# Mutating a minibinder against a YCII-related domain

The surface this binder covers has two parts: a helical stretch rich in charged side chains, and a neighboring patch of strands and loops. It belongs to a YCII-related domain-containing protein from the Rhizobium/Agrobacterium group. Nothing here was measured: every structure and every effect on binding is a model's prediction.

Target: MLAIRFALSDPAKADERNALVDEHKAHLRSGHVSILQSGPINDASGVYCGGVVVASVGSMDEMRQFSERDPFVMHGVYSSVSIYEWRPTISNRD

Starting 90-residue minibinder: MISEEEMDRVMEKLFEEFLEFVKAAKTEEEKKAALSVYRIALFRFIKFVEKYNPNVSRAEVRARFKSFMQESLRKEGLDVDLDASADDDS

A model of the two together, with the target as the first chain:
């Protein structure tokens, strides 16, 4: 099944974020879940505001456990984290 | 309260640690790792200053630290873009 994590970054934690980026990237690349797509998101003004992860998981609890061990979650860099099952009905390869 | 001289001594120690990574970095990945050392050092300095002055402006502390590190790199004959963004996998 596919899960999507939508995370919003706390602007007051920019220094913490910058200090933890390598640990965060290592967690995402760890292989604990099979990540299909991951990347930063910007708000409507083009300003960085968080990130999205799409992963192949055996259960939604697997995605929640993966997210709980993310250094950005553990250290409060993300102010909001939402996790949903994702069921794509349109997929373009271009 | 901490003195200007004590802040300078802390920044000098953090620069010596950072400089080791800058001088050893040969690959682009090692150069990115050196910039990560800079960001960790900046955060450590912010926490140090906040310990003694909890209402300090982080923007002012960042600017002071960056100025000190840029001047110290210049004295070593090194040109490092301290503003280079980390790649973000999110």
């Amino acid at each position: 099944m596919l899960a999507i994590r939508f995370a919003l970054s706390d602007p007051a934690k920019a220094d913490e974020r910058n200090a933890l980026v390598d640990e965060h990237k290592a967690h995402l690349r760890s292989g604990h879940v099979s990540i299909l797509q991951s990347g930063p998101i910007n708000d409507a003004s083009g300003v960085y505001c968080g990130g999205v992860v799409v992963a192949s998981v055996g259960s939604m609890d697997e995605m929640r456990q993966f997210s709980e061990r993310d250094p950005f979650v553990m250290h409060g860099v993300y102010s909001s984290v939402s996790i949903y099952e994702w069921r794509p009905t349109i997929s373009n390869r271009d | 309260m901490i003195s200007e001289e004590e802040m300078d001594r802390v920044m000098e120690k953090l620069f010596e640690e950072f400089l080791e990574f800058v001088k050893a970095a040969k690959t682009e990945e090692e150069k990115k790792a050196a910039l990560s050392v800079y960001r960790i050092a900046l955060f450590r300095f912010i926490k140090f200053v906040e310990k003694y002055n909890p209402n300090v402006s982080r923007a002012e502390v960042r600017a002071r630290f960056k100025s000190f590190m840029q001047e110290s790199l210049r004295k070593e004959g090194l040109d490092v873009d301290l503003d280079a963004s980390a790649d973000d996998d999110s």

The binder's second and third helices face target residues Asp15 to Asp22, while its C-terminal tail reaches toward the strands. Each mutant is built on the baseline, the best design so far, and compared with it. Mutated residues always belong to the binder.

## Phenylalanine in place of Ile46

Would phenylalanine here in helix 2 make the binder hold on more firmly?

Result: No, predicted binding is far weaker. Ile46 rests against the target's Asp15, and the mutant has no reliable docked position. The aromatic ring may be too bulky.

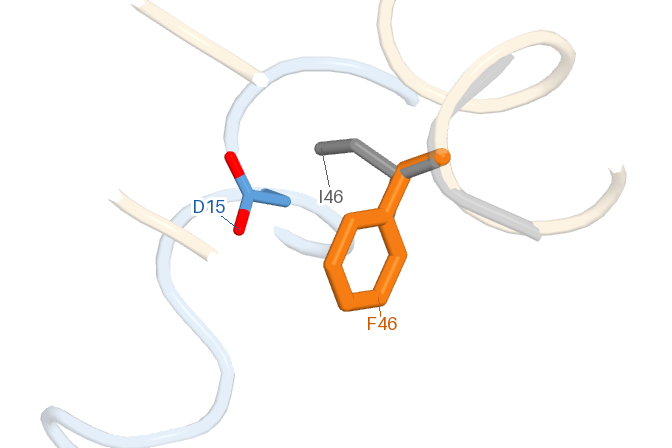
Phenylalanine in place of Ile46, overlaid on the baseline pose near Asp15, with the old side chain gray, the new orange and target residues blue. These views use one predicted model apiece and draw its polar contacts as dashes; the discussion ignores those that don't recur across predictions.

## Asparagine in place of Arg58

Does asparagine at this helix 3 position reduce affinity?

Result: Yes, predicted affinity drops sharply. Arg58 forms salt bridges with the target's Asp15 and Glu16. Short, neutral asparagine cannot replace them, which probably explains why the model finds no convincing complex.

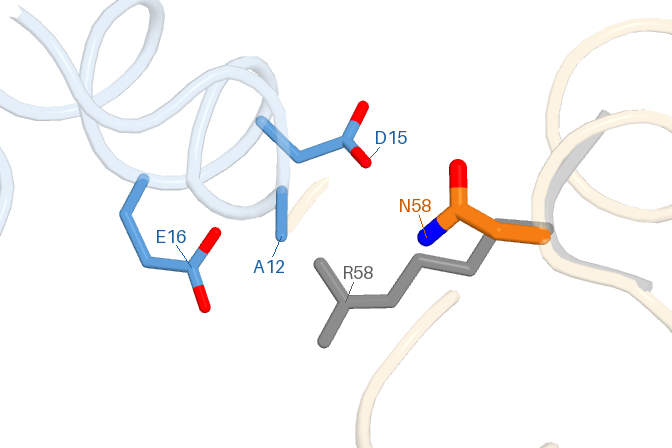
Asparagine in place of Arg58, overlaid on the baseline pose near target Ala12, Asp15 and Glu16.

## Valine in place of Ile40

If valine here in helix 2 were the only difference, would binding stay the same?

Result: Yes, it is predicted to stay about the same. Both side chains pack against the target's Ala19, so isoleucine's extra carbon seems dispensable. The baseline keeps Ile40.

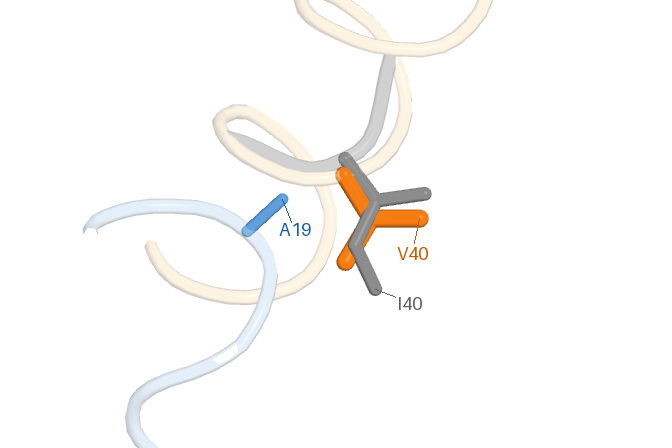
Valine in place of Ile40, beside target Ala19.

## Asparagine in place of Ile40

Is asparagine at the same position harmful or helpful?

Result: Harmful, the model predicts. Isoleucine covers the target's Ala19, whereas this mutant cannot be placed with confidence. A short polar side chain likely offers too little greasy surface for alanine's methyl group.

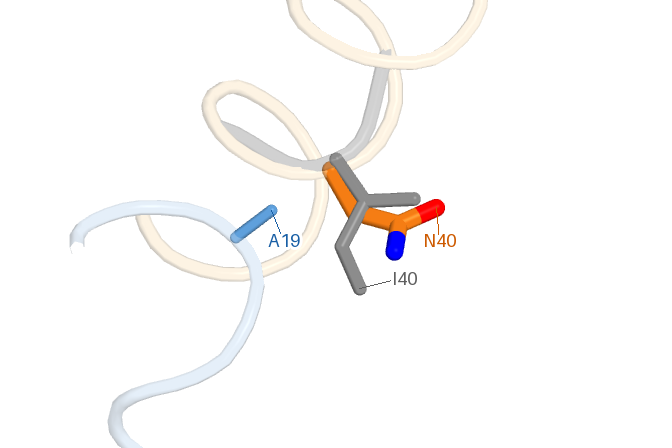
Asparagine in place of Ile40, beside target Ala19.

## Isoleucine in place of Arg58

Should isoleucine here in helix 3 be considered a downgrade?

Result: Yes, a large predicted downgrade. A hydrocarbon cannot form arginine's salt bridges to the target's Asp15 and Glu16, and the binding mode becomes uncertain, as with asparagine.

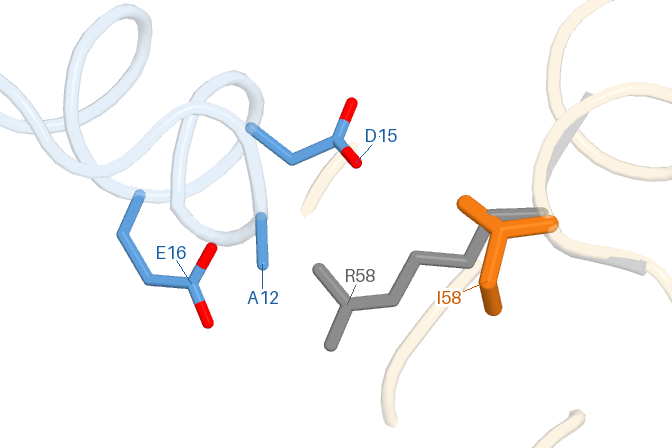
Isoleucine in place of Arg58, overlaid on the baseline pose near target Ala12, Asp15 and Glu16.

## Alanine in place of Phe43, glutamate in place of Asp89

Would these mutations, in helix 2 and the tail, tighten the grip?

Result: No, the predicted grip is far looser, with no dependable pose. Phe43 covers the target's Asp15, Glu16 and Ala19. Asp89 packs against target Lys25, pairs with Arg29 and makes backbone hydrogen bonds with Ser38 and Gly39. Alanine removes packing surface and glutamate lengthens the acid; either could be responsible.

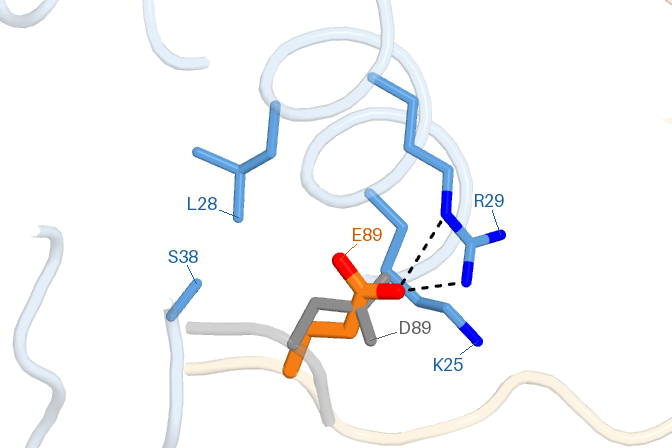
Glutamate in place of Asp89, with target Lys25, Leu28, Arg29 and Ser38.

## Leucine in place of Phe43, alanine in place of Ser90

Do these mutations, in helix 2 and at the tail's tip, reduce affinity?

Result: No, they raise predicted affinity, and both enter the baseline. Leu43 covers the same target residues as phenylalanine, so the ring appears unnecessary. Ser90 lay against target Gly39, Pro40 and Gly51; Ala90 lies against Ser38, Gly39 and Gly51, and its backbone hydrogen-bonds to His24 and Tyr78. The binder's Lys47 also gains a salt bridge to target Glu16. Neither mutation can be credited alone.

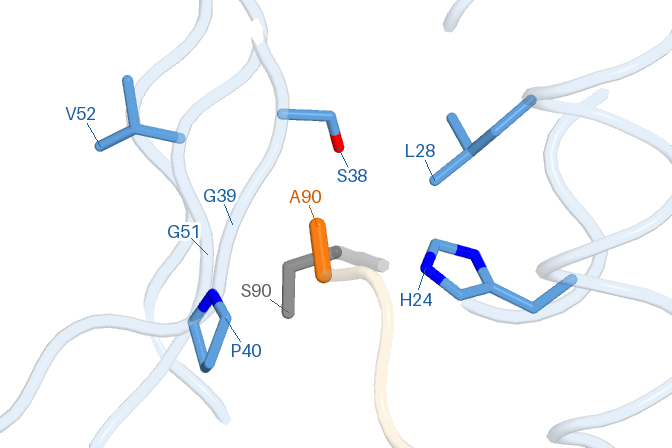
Alanine in place of Ser90, with target His24, Ser38, Gly39, Pro40 and Gly51.

## Methionine in place of Leu42, glutamine in place of Asp89

With only these differences in helix 2 and the tail, would binding stay the same?

Result: No, it is predicted to decrease. Leu42 only grazes the target's Asp15, and methionine makes no lasting contact. Gln89 gives up aspartate's hydrogen bonds and its salt bridge to target Arg29, merely brushing Arg17, Pro40 and Tyr48. The binder's Ala90 also leaves target Ser38. Losing the acid is a plausible cause, though it is not isolated.

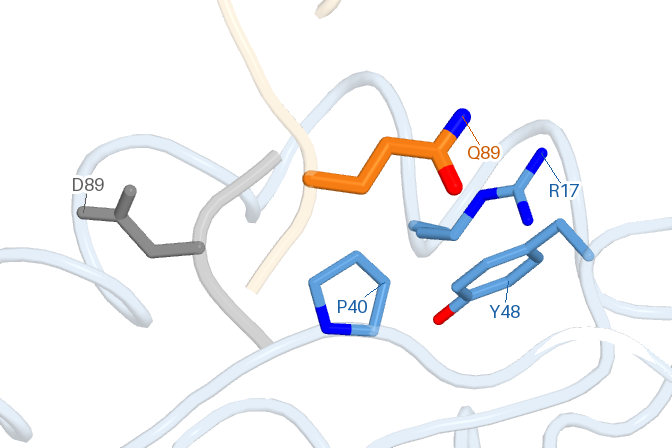
Glutamine in place of Asp89 near target Arg17, Pro40 and Tyr48, with the baseline overlaid on the new pose.

## Lysine in place of Arg58, threonine in place of Asp87

Is this pair, in helix 3 and the tail, harmful or helpful?

Result: Very harmful in the prediction, which yields no trustworthy complex. Lysine keeps the charge but lacks arginine's forked tip, which may matter for bridging the target's Asp15 and Glu16. Threonine could also disturb the hydrogen bond from Asp87's backbone to target Lys25.

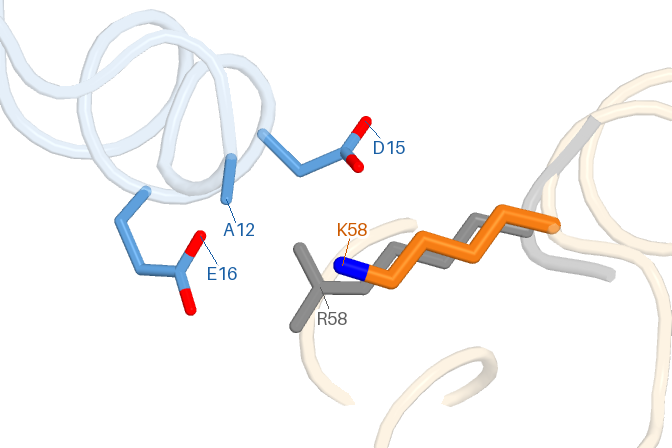
Lysine in place of Arg58, with target Ala12, Asp15 and Glu16.

## Lysine in place of Ile46, valine in place of Asp88

Are these mutations, in helix 2 and the tail, a downgrade?

Result: Yes, a steep predicted downgrade. Ile46 packs against the target's Asp15, while Asp88 pairs with Arg17 and touches Pro40. Lysine might seem a natural partner for Asp15, but the mutant's placement is unresolved, and the blame cannot be divided.

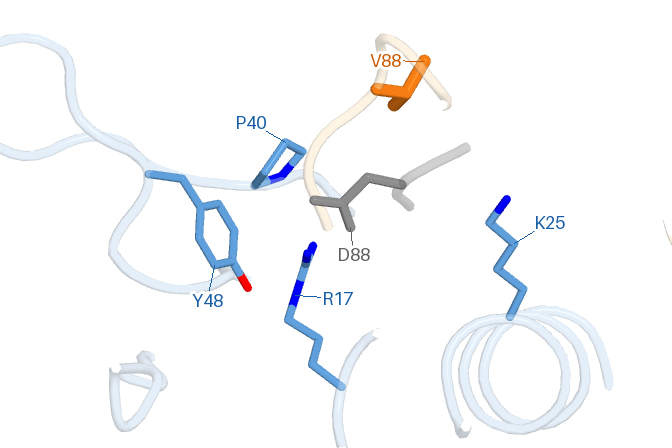
Valine in place of Asp88, overlaid on the baseline pose near target Arg17, Lys25, Pro40 and Tyr48.

## Leucine in place of both Lys47 and Asp88

Would these leucines, in helix 2 and the tail, give a firmer hold?

Result: Yes, the predicted hold is firmer, and both are carried forward. Leu88 trades the salt bridge with target Arg17 for packing against Val21, Pro40 and Tyr48, a nonpolar patch that should suit it. Leu47 only skims target Glu16, losing a salt bridge but also removing a positive charge near target Lys13. The binder's Ala90 gains a backbone hydrogen bond to target Tyr48 and lets go of His24, Ser38 and Gly39. Either leucine may contribute.

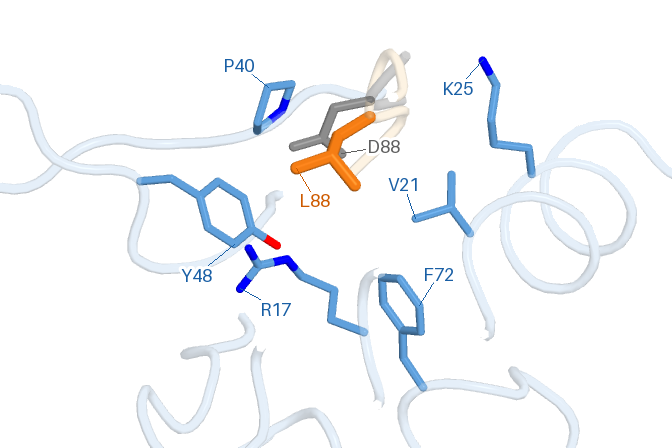
Leucine in place of Asp88, with target Arg17, Val21, Pro40 and Tyr48.

## Arginine in place of Leu42, glutamine in place of Leu88

Do these mutations, in helix 2 and the tail, reduce affinity?

Result: Yes, predicted affinity falls greatly. Arg42 stays peripheral, like leucine, glancing off the target's Asp15 and Asn18. Gln88 leaves target Val21 and only brushes Arg17, Pro40 and Tyr48, while the binder's Ala90 loses its bond to Tyr48. The lost hydrophobic packing is the likelier cause, though both changed together.

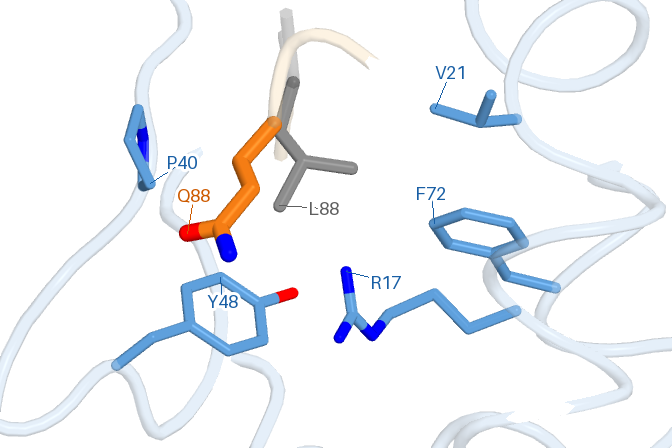
Glutamine in place of Leu88, with target Arg17, Val21, Pro40 and Tyr48.

## Arginine in place of Leu43, leucine in place of Ala90

With just these changes to helix 2 and the tail's tip, would binding stay the same?

Result: No, it is predicted to plummet, and no credible pose emerges. Arginine puts a charge where leucine covered the target's Asp15, Glu16 and Ala19. Leucine adds bulk where alanine sat against target Gly51. Either might disrupt the fit.

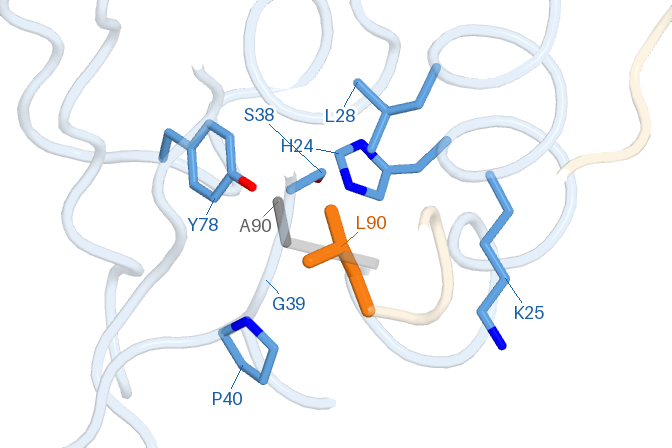
Leucine in place of Ala90, with target His24, Lys25, Ser38, Gly39 and Tyr78.

## Leucine in place of Arg39, valine in place of Leu43

Are these two helix 2 mutations harmful or helpful?

Result: Severely harmful, according to the model, which cannot dock the mutant confidently. Arg39 lies against the target's Asn18, and Leu43 against Asp15, Glu16 and Ala19. Both replacements are shorter and may fall short of those partners.

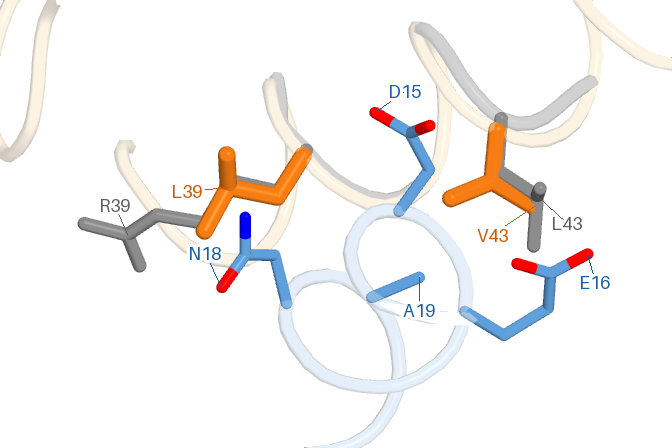
Leucine in place of Arg39 and valine in place of Leu43, overlaid on the baseline pose near target Asp15, Glu16, Asn18 and Ala19.

## Lysine in place of Ile40

Is lysine here in helix 2 a downgrade?

Result: No, it is a predicted upgrade and joins the baseline. Lysine still packs against the target's Ala19, and adds a hydrogen bond to that residue's backbone and a salt bridge to Glu23. Unlike asparagine, it seems to supply both a hydrocarbon stem and a polar tip with enough reach. The binder's Ala90 also gains a backbone-to-backbone hydrogen bond with target Gly51.

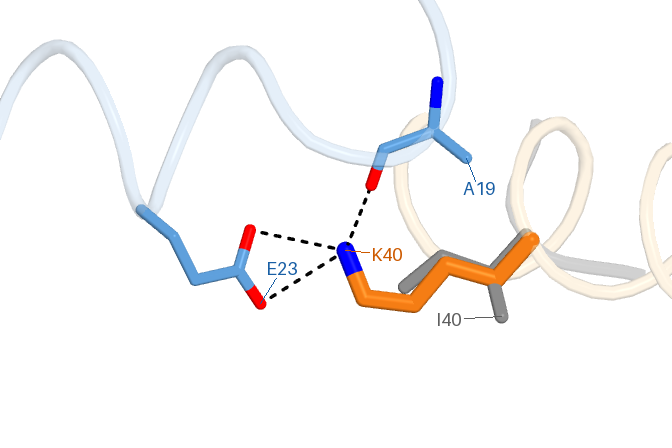
Lysine in place of Ile40, with target Ala19 and Glu23.

## Tyrosine in place of Arg58

Would tyrosine here in helix 3 hold the target more firmly?

Result: No, far less firmly in the model. Tyrosine makes only faint contact with the target's Asp15, and both salt bridges disappear. Size evidently cannot substitute for arginine's charged tip.

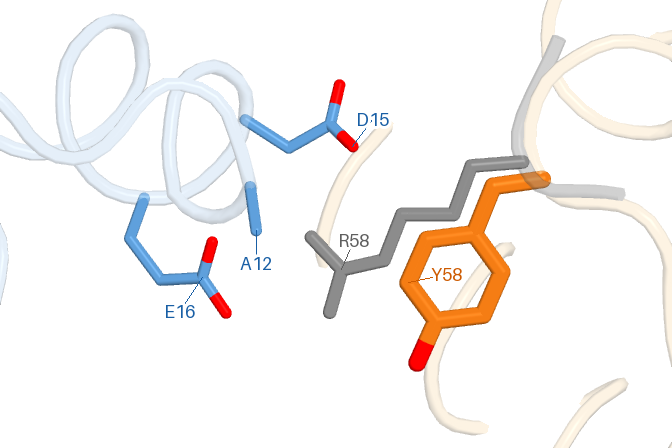
Tyrosine in place of Arg58, with target Ala12, Asp15 and Glu16.

## Leucine in place of Ala90

Does leucine at the tail's tip, on its own, reduce affinity?

Result: Yes, it lowers predicted affinity. The residue loses its backbone hydrogen bonds with target Tyr48, Tyr78 and Gly51, and leans on Lys25 instead. The binder's Asp87 gains a salt bridge to target Lys25, but Asp89 loses Lys25 and Arg29, and Leu88 loses Tyr48. Leucine is apparently too large for alanine's niche and displaces the tail.

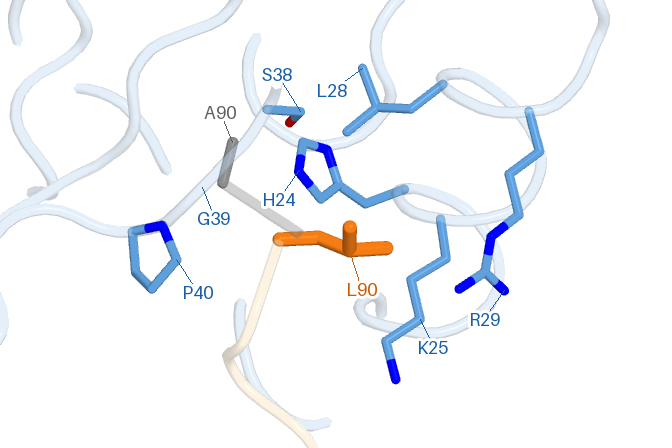
Leucine in place of Ala90, with target His24, Lys25, Arg29, Ser38 and Gly39.

## Arginine in place of Ser36, leucine in place of Lys40

If these helix 2 mutations were the only differences, would binding stay the same?

Result: No, it is predicted to decrease greatly. Ser36 hydrogen-bonds to the target's Asp22, whereas arginine merely rests against it. Leu40 still covers target Ala19 but gives up lysine's hydrogen bond and its salt bridge to Glu23. The binder's Ala90 also loses its hydrogen bond with target Gly51. Both mutations shed polar contacts, so both may contribute.

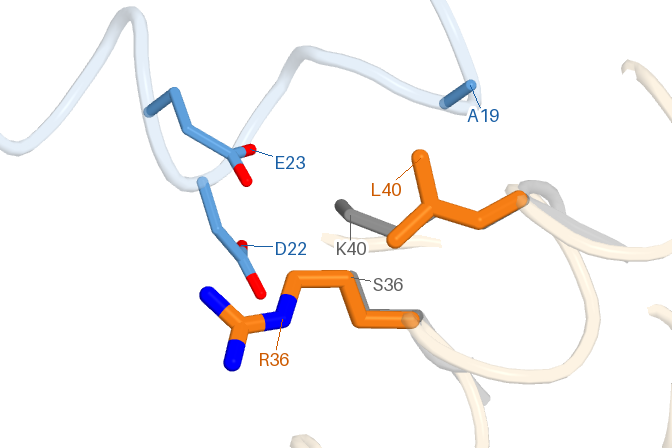
Arginine in place of Ser36 and leucine in place of Lys40, with target Ala19, Asp22 and Glu23.

## What this target wants

The best design carries Lys40, Leu43, Leu47, Leu88 and Ala90. It is predicted to bind far better than the starting binder, with a confidently modelled interface.

Final sequence: MISEEEMDRVMEKLFEEFLEFVKAAKTEEEKKAALSVYRKALLRFILFVEKYNPNVSRAEVRARFKSFMQESLRKEGLDVDLDASADLDA

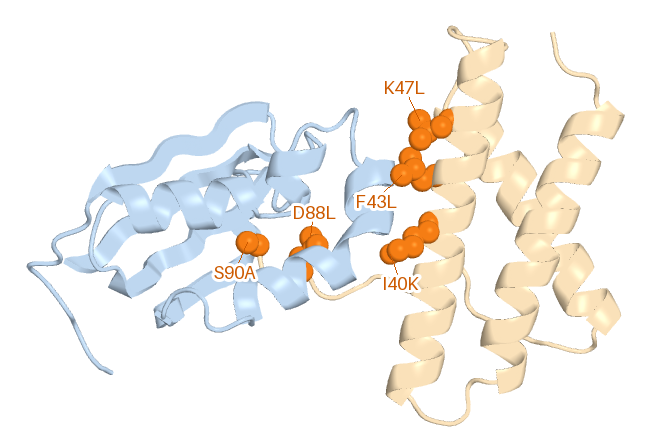
The final complex, with the target pale blue, the binder pale orange and side chains that differ from the start as orange spheres.

Along the binder's helices, the predictions favor positive charges that reach the target's acids: Arg58 for Asp15 and Glu16, and Lys40 for Glu23. Arg62, never mutated, also pairs with target Asp15. Medium-sized hydrophobic side chains suit binder positions 43 and 46, with Ser36 and Arg39 meeting target Asp22 and Asn18.

In the tail, they favor leucine at 88 for the target's Val21, Pro40 and Tyr48, aspartate at 89 for Arg29, and a small residue at 90 whose backbone can hydrogen-bond to the target. Support for positions 36, 39, 43, 47, 88 and 89 comes only from paired mutations.

The predictions argue against neutral replacements for Arg58, asparagine at 40, an aromatic ring at 46 and a bulky side chain at 90.